# Fitting an antibody to a helix of prefoldin subunit 4

The binder covers a helical surface near the C-terminus of prefoldin subunit 4 from leotiomyceta, where acidic and polar side chains lie beside a small patch of alanines. It is an antibody Fv, numbered sequentially along each chain. All structures and outcomes here are a model's predictions, plausible but untested by experiment.

Target sequence: MLSRRMLSHEEEAQIGEEKEVRREDQEKINRFSRLHSREKGLEEQLKKEKEDLEEISTELELADEDDKVPYKIGDSFFSLSVSQAQDLLSSTVEKIDGEVSSLHDRLSELRDEMQELKAALYGRFGRSINLEA

Starting antibody: VH: EVQLQESGPSLVKPSQTLSLTCSVTGDSVTAHSWSWIRKFPGNKLEYMGYILKLGTIYYHPSLKSRISITRDTSKNQYYLQLNSVTTEDTATYYCASFNGRVWGAGTTVTVSS VL: DIVLTQSPATLSVTPGDSVSLSCRASQSVGNLLHWYQQKSHESPRLLIKYATLSMSGIPSRFSGSGSGTDFTLSINSVETEDFGMYFCQQTFSLPITFGGGTKLEIK

Modelled complex:
Amino acid sequence: MLSRRMLSHEEEAQIGEEKEVRREDQEKINRFSRLHSREKGLEEQLKKEKEDLEEISTELELADEDDKVPYKIGDSFFSLSVSQAQDLLSSTVEKIDGEVSSLHDRLSELRDEMQELKAALYGRFGRSINLEA
Amino acid sequence: EVQLQESGPSLVKPSQTLSLTCSVTGDSVTAHSWSWIRKFPGNKLEYMGYILKLGTIYYHPSLKSRISITRDTSKNQYYLQLNSVTTEDTATYYCASFNGRVWGAGTTVTVSS
Amino acid sequence: DIVLTQSPATLSVTPGDSVSLSCRASQSVGNLLHWYQQKSHESPRLLIKYATLSMSGIPSRFSGSGSGTDFTLSINSVETEDFGMYFCQQTFSLPITFGGGTKLEIK
């Protein structure tokens, strides 16, 4: 009598190259693709916020060297002390730092979800699945 | 807030099975994916394997013949079982979330006659 | 297996110094490189994910840079609570691997 052995987890993964795509697998592939598109958008936002921060930090160094600077607030120009200009620029730096921190959180959470989807799909299909958009 | 705590024996004899429990509080054990990681004397970290929230399991190839990771939704726990241990398995064992954001305090296990 | 080589193995500094810790991968891991801190008798603490993304609550003096094979954790103006072990981890390919660590200690 021939005994039939159960497939091991490795053997099942190897056979998975031939597995059909289920609806829940297709849903994961579609979600990965949507997250990849959102990732690109968030990366661009983060790049822009860091560029703005660098520009403002350079202006803070320049303001440290002047006694008075002309400064535009709304539609008007004011003559500000170095101390007054530094306060306004520091407030802007704090705002941009908060936005950068928020973008870091959103991007890392999105990438964590992408990693988890990748692990689940690769557990089913091995390397036979293409996750590029 | 999700919290993890390891429990199990601190001393195991060679050739026996090491069994560790990770107790999960703050969310369901099926709401997240979980890992087991160990740190050997000398500060070497080894990623032992994981269980994903929908049940997919991975084991490090060097451990595959003797490792098991399981979970129990009724107790809100997940488990590590390591068969046929040797002194080389002496380490501090951590449970952690798959994304590495939450870790247990760790439990030190010595394998000795 | 992807090997992560951290250097130096030990870095002795005075509080206030700025330092850089290196992690080199044996092959490209893209940005799937993460940094952990571990102090004596504590569990690892995630500092930086995906090479450059600081975790919530991590002091701004910590930053990560690099991609591909060469990665750096920078600490501007080291504080006394920063002393301990630092590990890099890659999640690009299985098996997931860690570097051997850099010990940051007081000079």

Each mutant is made from, and compared with, the best design so far, called the incumbent. Antibody residues are marked heavy-chain or light-chain; the others belong to the target.

## The centre of the site

What happens with heavy-chain F98W and N99T, where the phenylalanine rests against the target's Glu116 and the asparagine against Asp112?

Result: Predicted affinity is higher, and this mutant becomes the incumbent. The tryptophan reaches Gln115 as well as Glu116, the threonine stays against Asp112, and heavy-chain Lys53 adds close contact with Glu116. The broader ring may cover the helix better, but neither replacement can be credited alone.

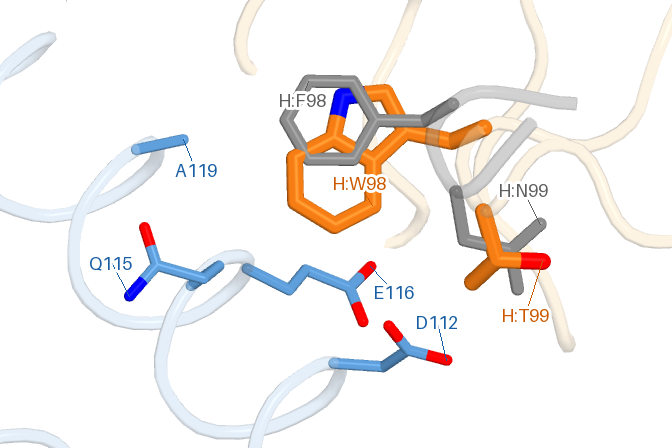
Heavy-chain F98W and N99T near Asp112, Gln115 and Glu116, with old side chains gray, new ones orange and target residues blue. Dashes in these pictures mark polar contacts in a single prediction; the text follows the consensus of the predictions, so the two can differ.

How do light-chain Y50L and S54D fare? The tyrosine lies across Ser108, Arg111, Asp112 and Gln115, hydrogen-bonding to Asp112's side chain and the backbone of Arg111 and Asp112. The serine's backbone bonds to His104.

Result: The mutant greatly underperforms in silico and cannot be reliably placed on the target. Losing the tyrosine's ring and hydroxyl is a likely cause, though the aspartate may contribute.

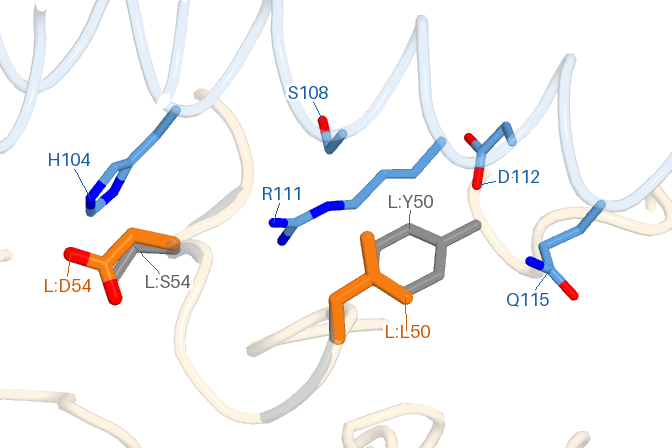
Light-chain Y50L and S54D overlaid on the incumbent's pose, near His104, Arg111 and Asp112.

What about heavy-chain K53H with light-chain K49Y? These lysines form salt bridges with Glu116 and Asp112, respectively.

Result: Predicted affinity is far lower, with no dependable binding geometry. Removing two positive charges probably suits this acidic stretch poorly.

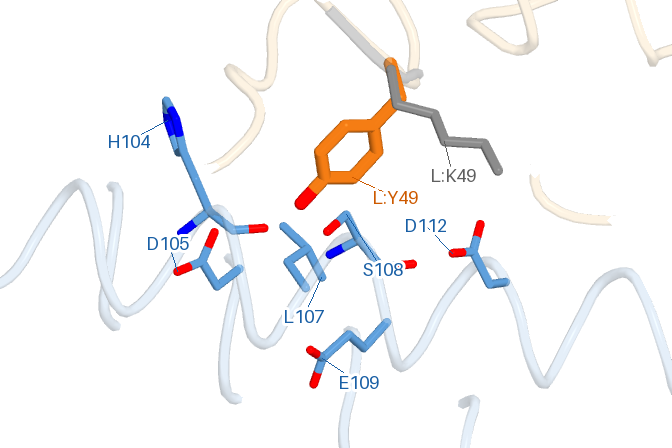
Light-chain K49Y overlaid on the incumbent's pose, near Ser108, Glu109 and Asp112.

What if heavy-chain W98F is paired with light-chain L32N? The tryptophan touches Gln115 and Glu116, and the leucine touches Gln115.

Result: Predicted affinity is about level, and the incumbent stays. The phenylalanine contacts only Glu116, heavy-chain Lys53 sits less snugly there, and the asparagine hydrogen-bonds to Gln115. The new bond may offset the smaller ring, or both replacements may matter little.

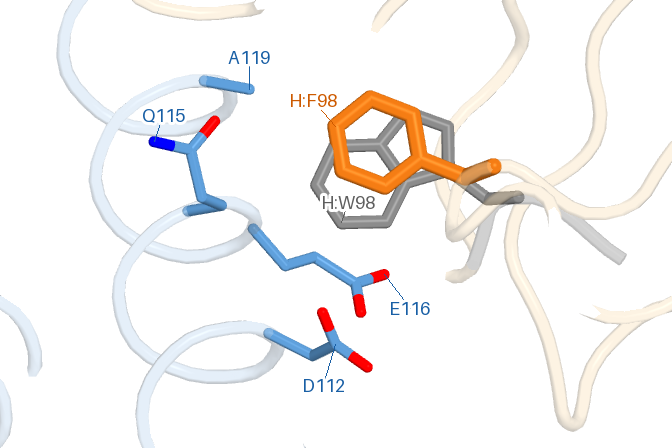
Heavy-chain W98F beside Gln115 and Glu116.

How does heavy-chain W98Y do, exchanging the tryptophan over Gln115 and Glu116 for another aromatic?

Result: It underperforms in silico by a wide margin, and its placement is uncertain. Since phenylalanine is accommodated here in other designs, the hydroxyl may lack room or a bonding partner.

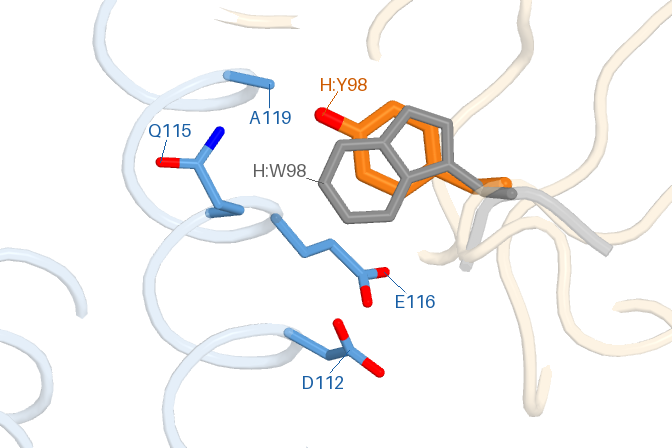
Heavy-chain W98Y beside Gln115, Glu116 and Ala119.

What follows from light-chain Y50G, which removes the tyrosine spanning Ser108, Arg111, Asp112 and Gln115?

Result: Predicted affinity is much lower, and no convincing arrangement emerges. This single replacement points to the tyrosine's importance: glycine offers neither its surface nor its hydroxyl, and may also loosen the loop.

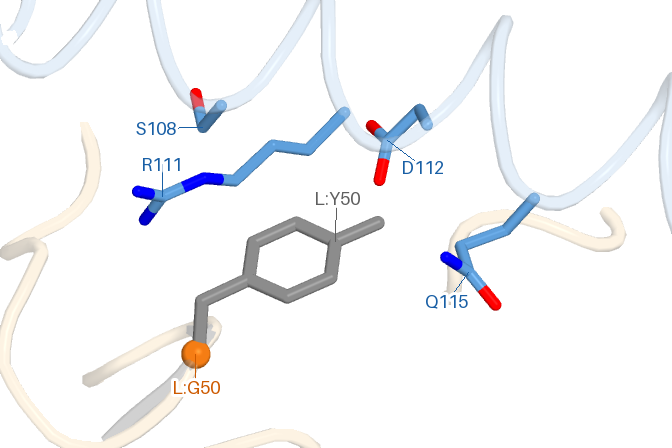
Light-chain Y50G overlaid on the incumbent's pose, near Ser108, Arg111, Asp112 and Gln115.

And heavy-chain W98L, which puts a branched hydrocarbon where tryptophan meets Gln115 and Glu116?

Result: This mutant falls far below the incumbent in silico, without a well-defined position on the target. Hydrophobicity alone seems insufficient; the site appears to prefer a flat ring with no hydroxyl.

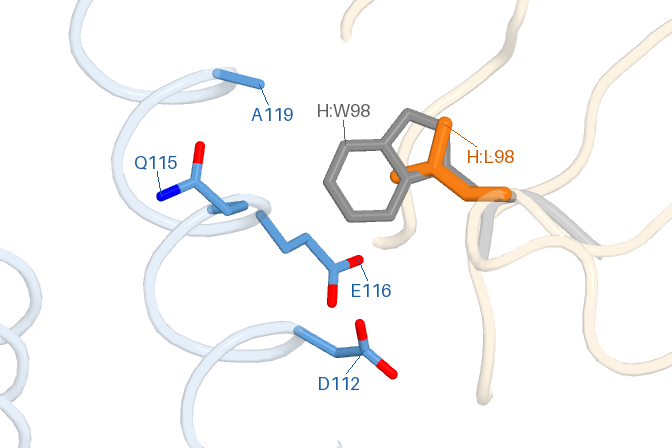
Heavy-chain W98L overlaid on the incumbent's pose, near Gln115 and Glu116.

## The flanks of the site

What comes of heavy-chain S33T with light-chain S54A? The first serine hydrogen-bonds to Glu116, and the second, through its backbone, to His104.

Result: Predicted affinity is sharply lower. The threonine keeps the Glu116 bond, while the alanine makes no lasting contact with the target. Alanine has the same backbone groups as serine, so the lost bond suggests a local shift, though these contacts do not fully explain so large a drop.

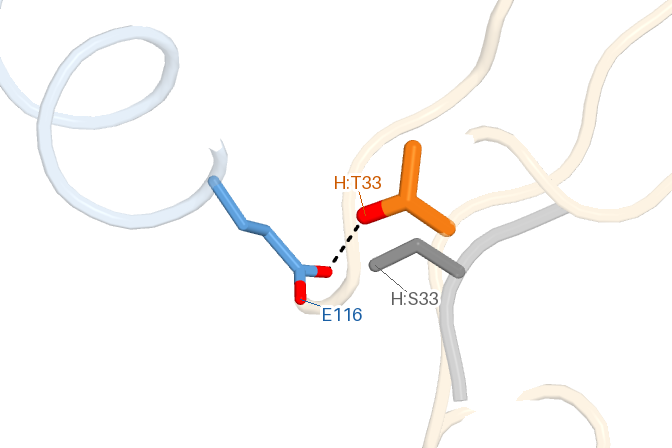
Heavy-chain S33T beside Glu116.

How does light-chain L53I compare, given that the leucine nestles against His104, Leu107 and Ser108?

Result: It underperforms in silico. Isoleucine retains His104 and Ser108 but misses Leu107. Branching closer to the backbone probably costs it that hydrophobic contact.

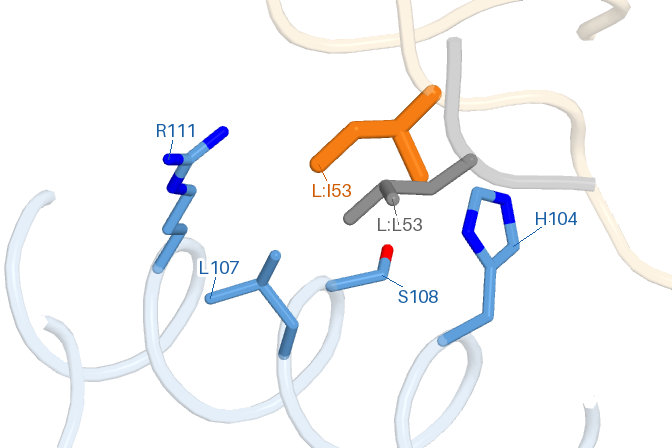
Light-chain L53I beside His104, Leu107 and Ser108.

What does heavy-chain L54D do, where the leucine leans on the target's Lys28?

Result: The mutant outperforms in silico and becomes the incumbent, carrying heavy-chain F98W and N99T with it. The aspartate forms a salt bridge with Lys28, on another helix. A complementary charge probably suits that lysine better than a nonpolar neighbour does.

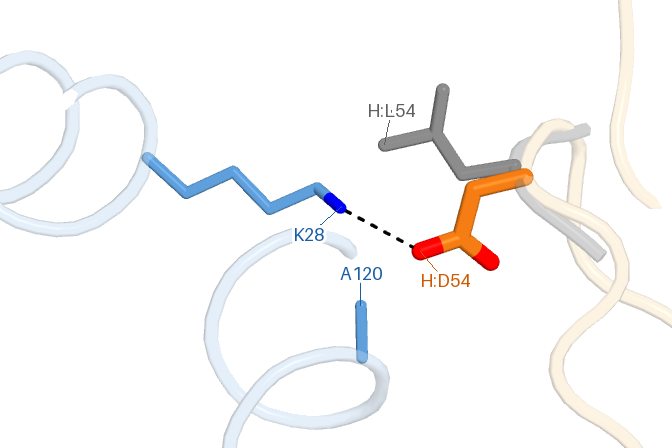
Heavy-chain L54D beside Lys28 and Ala120.

## Around the acidic pair and the alanine patch

How do heavy-chain W98F and light-chain L32N behave in this new background? As before, both old residues touch Gln115, and the tryptophan also touches Glu116.

Result: Predicted affinity is essentially unchanged, so neither replacement is kept. This time the phenylalanine reaches both Gln115 and Glu116, the asparagine again bonds to Gln115, and heavy-chain Tyr50 gains contact with Ala119. The pair looks like a comparable way of covering this surface.

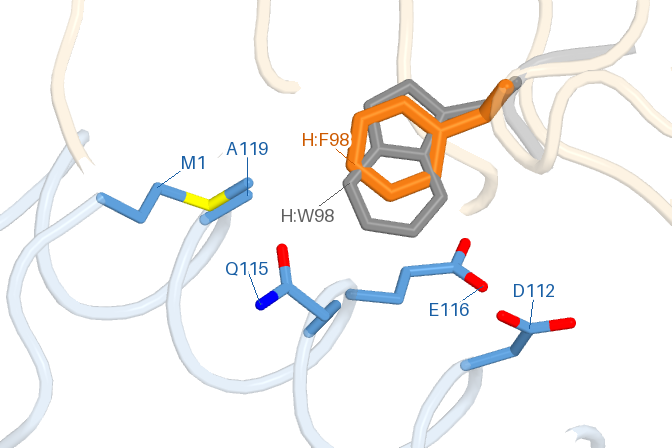
Heavy-chain W98F beside Gln115, Glu116 and Ala119.

What is the effect of heavy-chain L52Y and T99R? The leucine covers Ala119 and Ala120, and the threonine meets Asp112.

Result: The pair underperforms badly in silico, and the antibody shifts. The tyrosine touches Lys28, Glu116 and Ala120, while the arginine contacts Asp112 and forms salt bridges with Glu109 and Glu116. Heavy-chain Tyr50 and Tyr58 also gain contacts. However, heavy-chain Lys53 loses its salt bridge, and light-chain Tyr50 no longer lies snugly against Ser108 and Asp112. The added bulk may displace interactions worth more than those it creates.

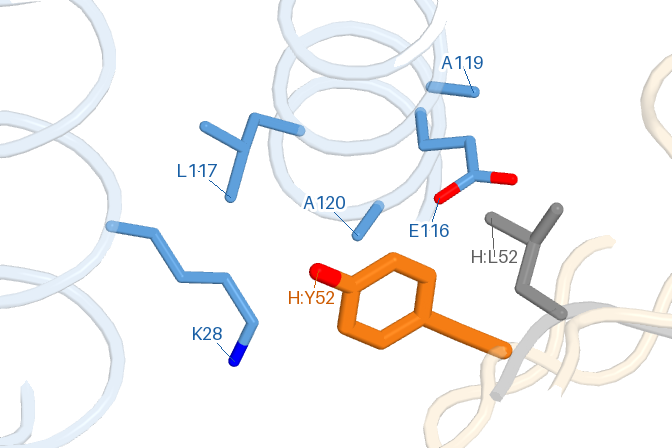
Heavy-chain L52Y beside Lys28, Glu116, Ala119 and Ala120.

What happens when heavy-chain K53Y alone replaces the lysine paired with Glu116?

Result: Predicted affinity is far lower. The antibody adopts a different pose, with the tyrosine against Leu35 and Arg38. The charge pair with Glu116 probably helps fix where the antibody sits.

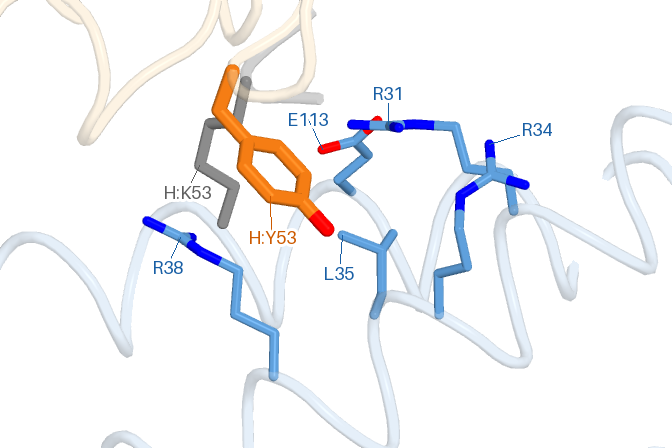
Heavy-chain K53Y near Leu35 and Arg38, with the incumbent overlaid on the mutant's pose.

And light-chain K49Y alone, replacing the framework lysine paired with Asp112?

Result: In silico, the mutant underperforms heavily. The tyrosine touches and hydrogen-bonds to Ser108, and the antibody slides. Heavy-chain Trp98 gains Ala119, but light-chain Tyr50 loses its close fit against Ser108 and Asp112, and light-chain Ser54 loses its His104 bond. A neutral hydrogen bond seems a poor substitute for this salt bridge.

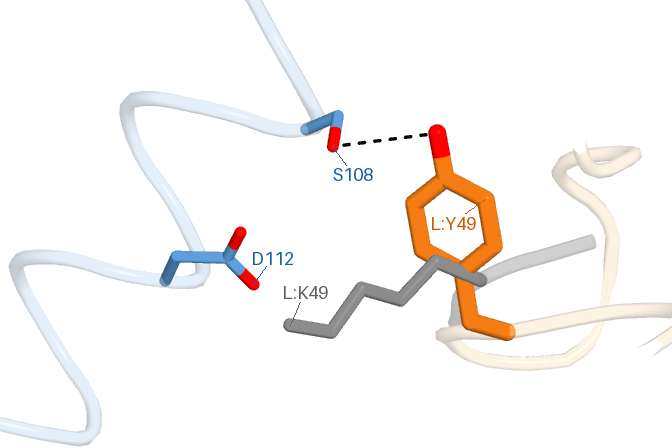
Light-chain K49Y beside Ser108 and Asp112.

## The whole interface

The best design carries heavy-chain L54D, F98W and N99T. Its predicted affinity is far higher than the starting antibody's, and its interface is modelled with moderate confidence.

Final antibody: VH: EVQLQESGPSLVKPSQTLSLTCSVTGDSVTAHSWSWIRKFPGNKLEYMGYILKDGTIYYHPSLKSRISITRDTSKNQYYLQLNSVTTEDTATYYCASWTGRVWGAGTTVTVSS VL: DIVLTQSPATLSVTPGDSVSLSCRASQSVGNLLHWYQQKSHESPRLLIKYATLSMSGIPSRFSGSGSGTDFTLSINSVETEDFGMYFCQQTFSLPITFGGGTKLEIK

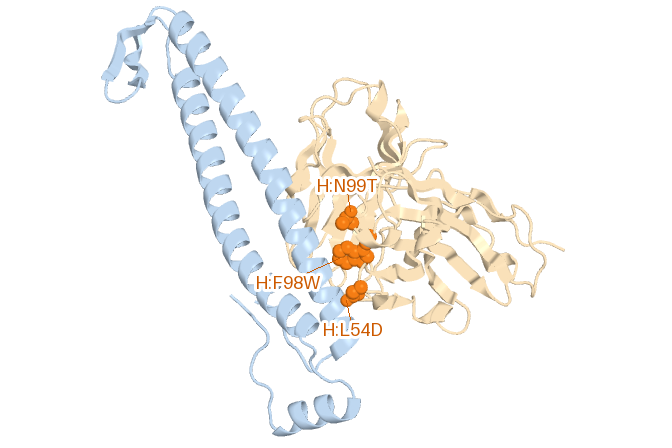
The final complex, with the target pale blue, the antibody pale orange and heavy-chain L54D, F98W and N99T as orange spheres.

The predictions favor matched charges: light-chain Lys49 and heavy-chain Arg101 (never varied here) opposite Asp112, heavy-chain Lys53 opposite Glu116, and heavy-chain Asp54 opposite Lys28. At the centre they favor light-chain Tyr50, with its ring and hydrogen bonds, and heavy-chain Trp98 beside heavy-chain Thr99. Phenylalanine can stand in for that tryptophan when accompanied by light-chain Asn32. On the flank, they favor light-chain Leu53 reaching Leu107, with the neighbouring backbone bond to His104 intact.

They disfavor aromatics in place of either lysine, tyrosine or leucine at heavy-chain position 98, and stripping the ring from light-chain Tyr50. Enlarging heavy-chain positions 52 and 99 together also fares poorly, as does combining heavy-chain S33T with light-chain S54A. New contacts appear worthwhile when they leave the central salt bridges and rings in place.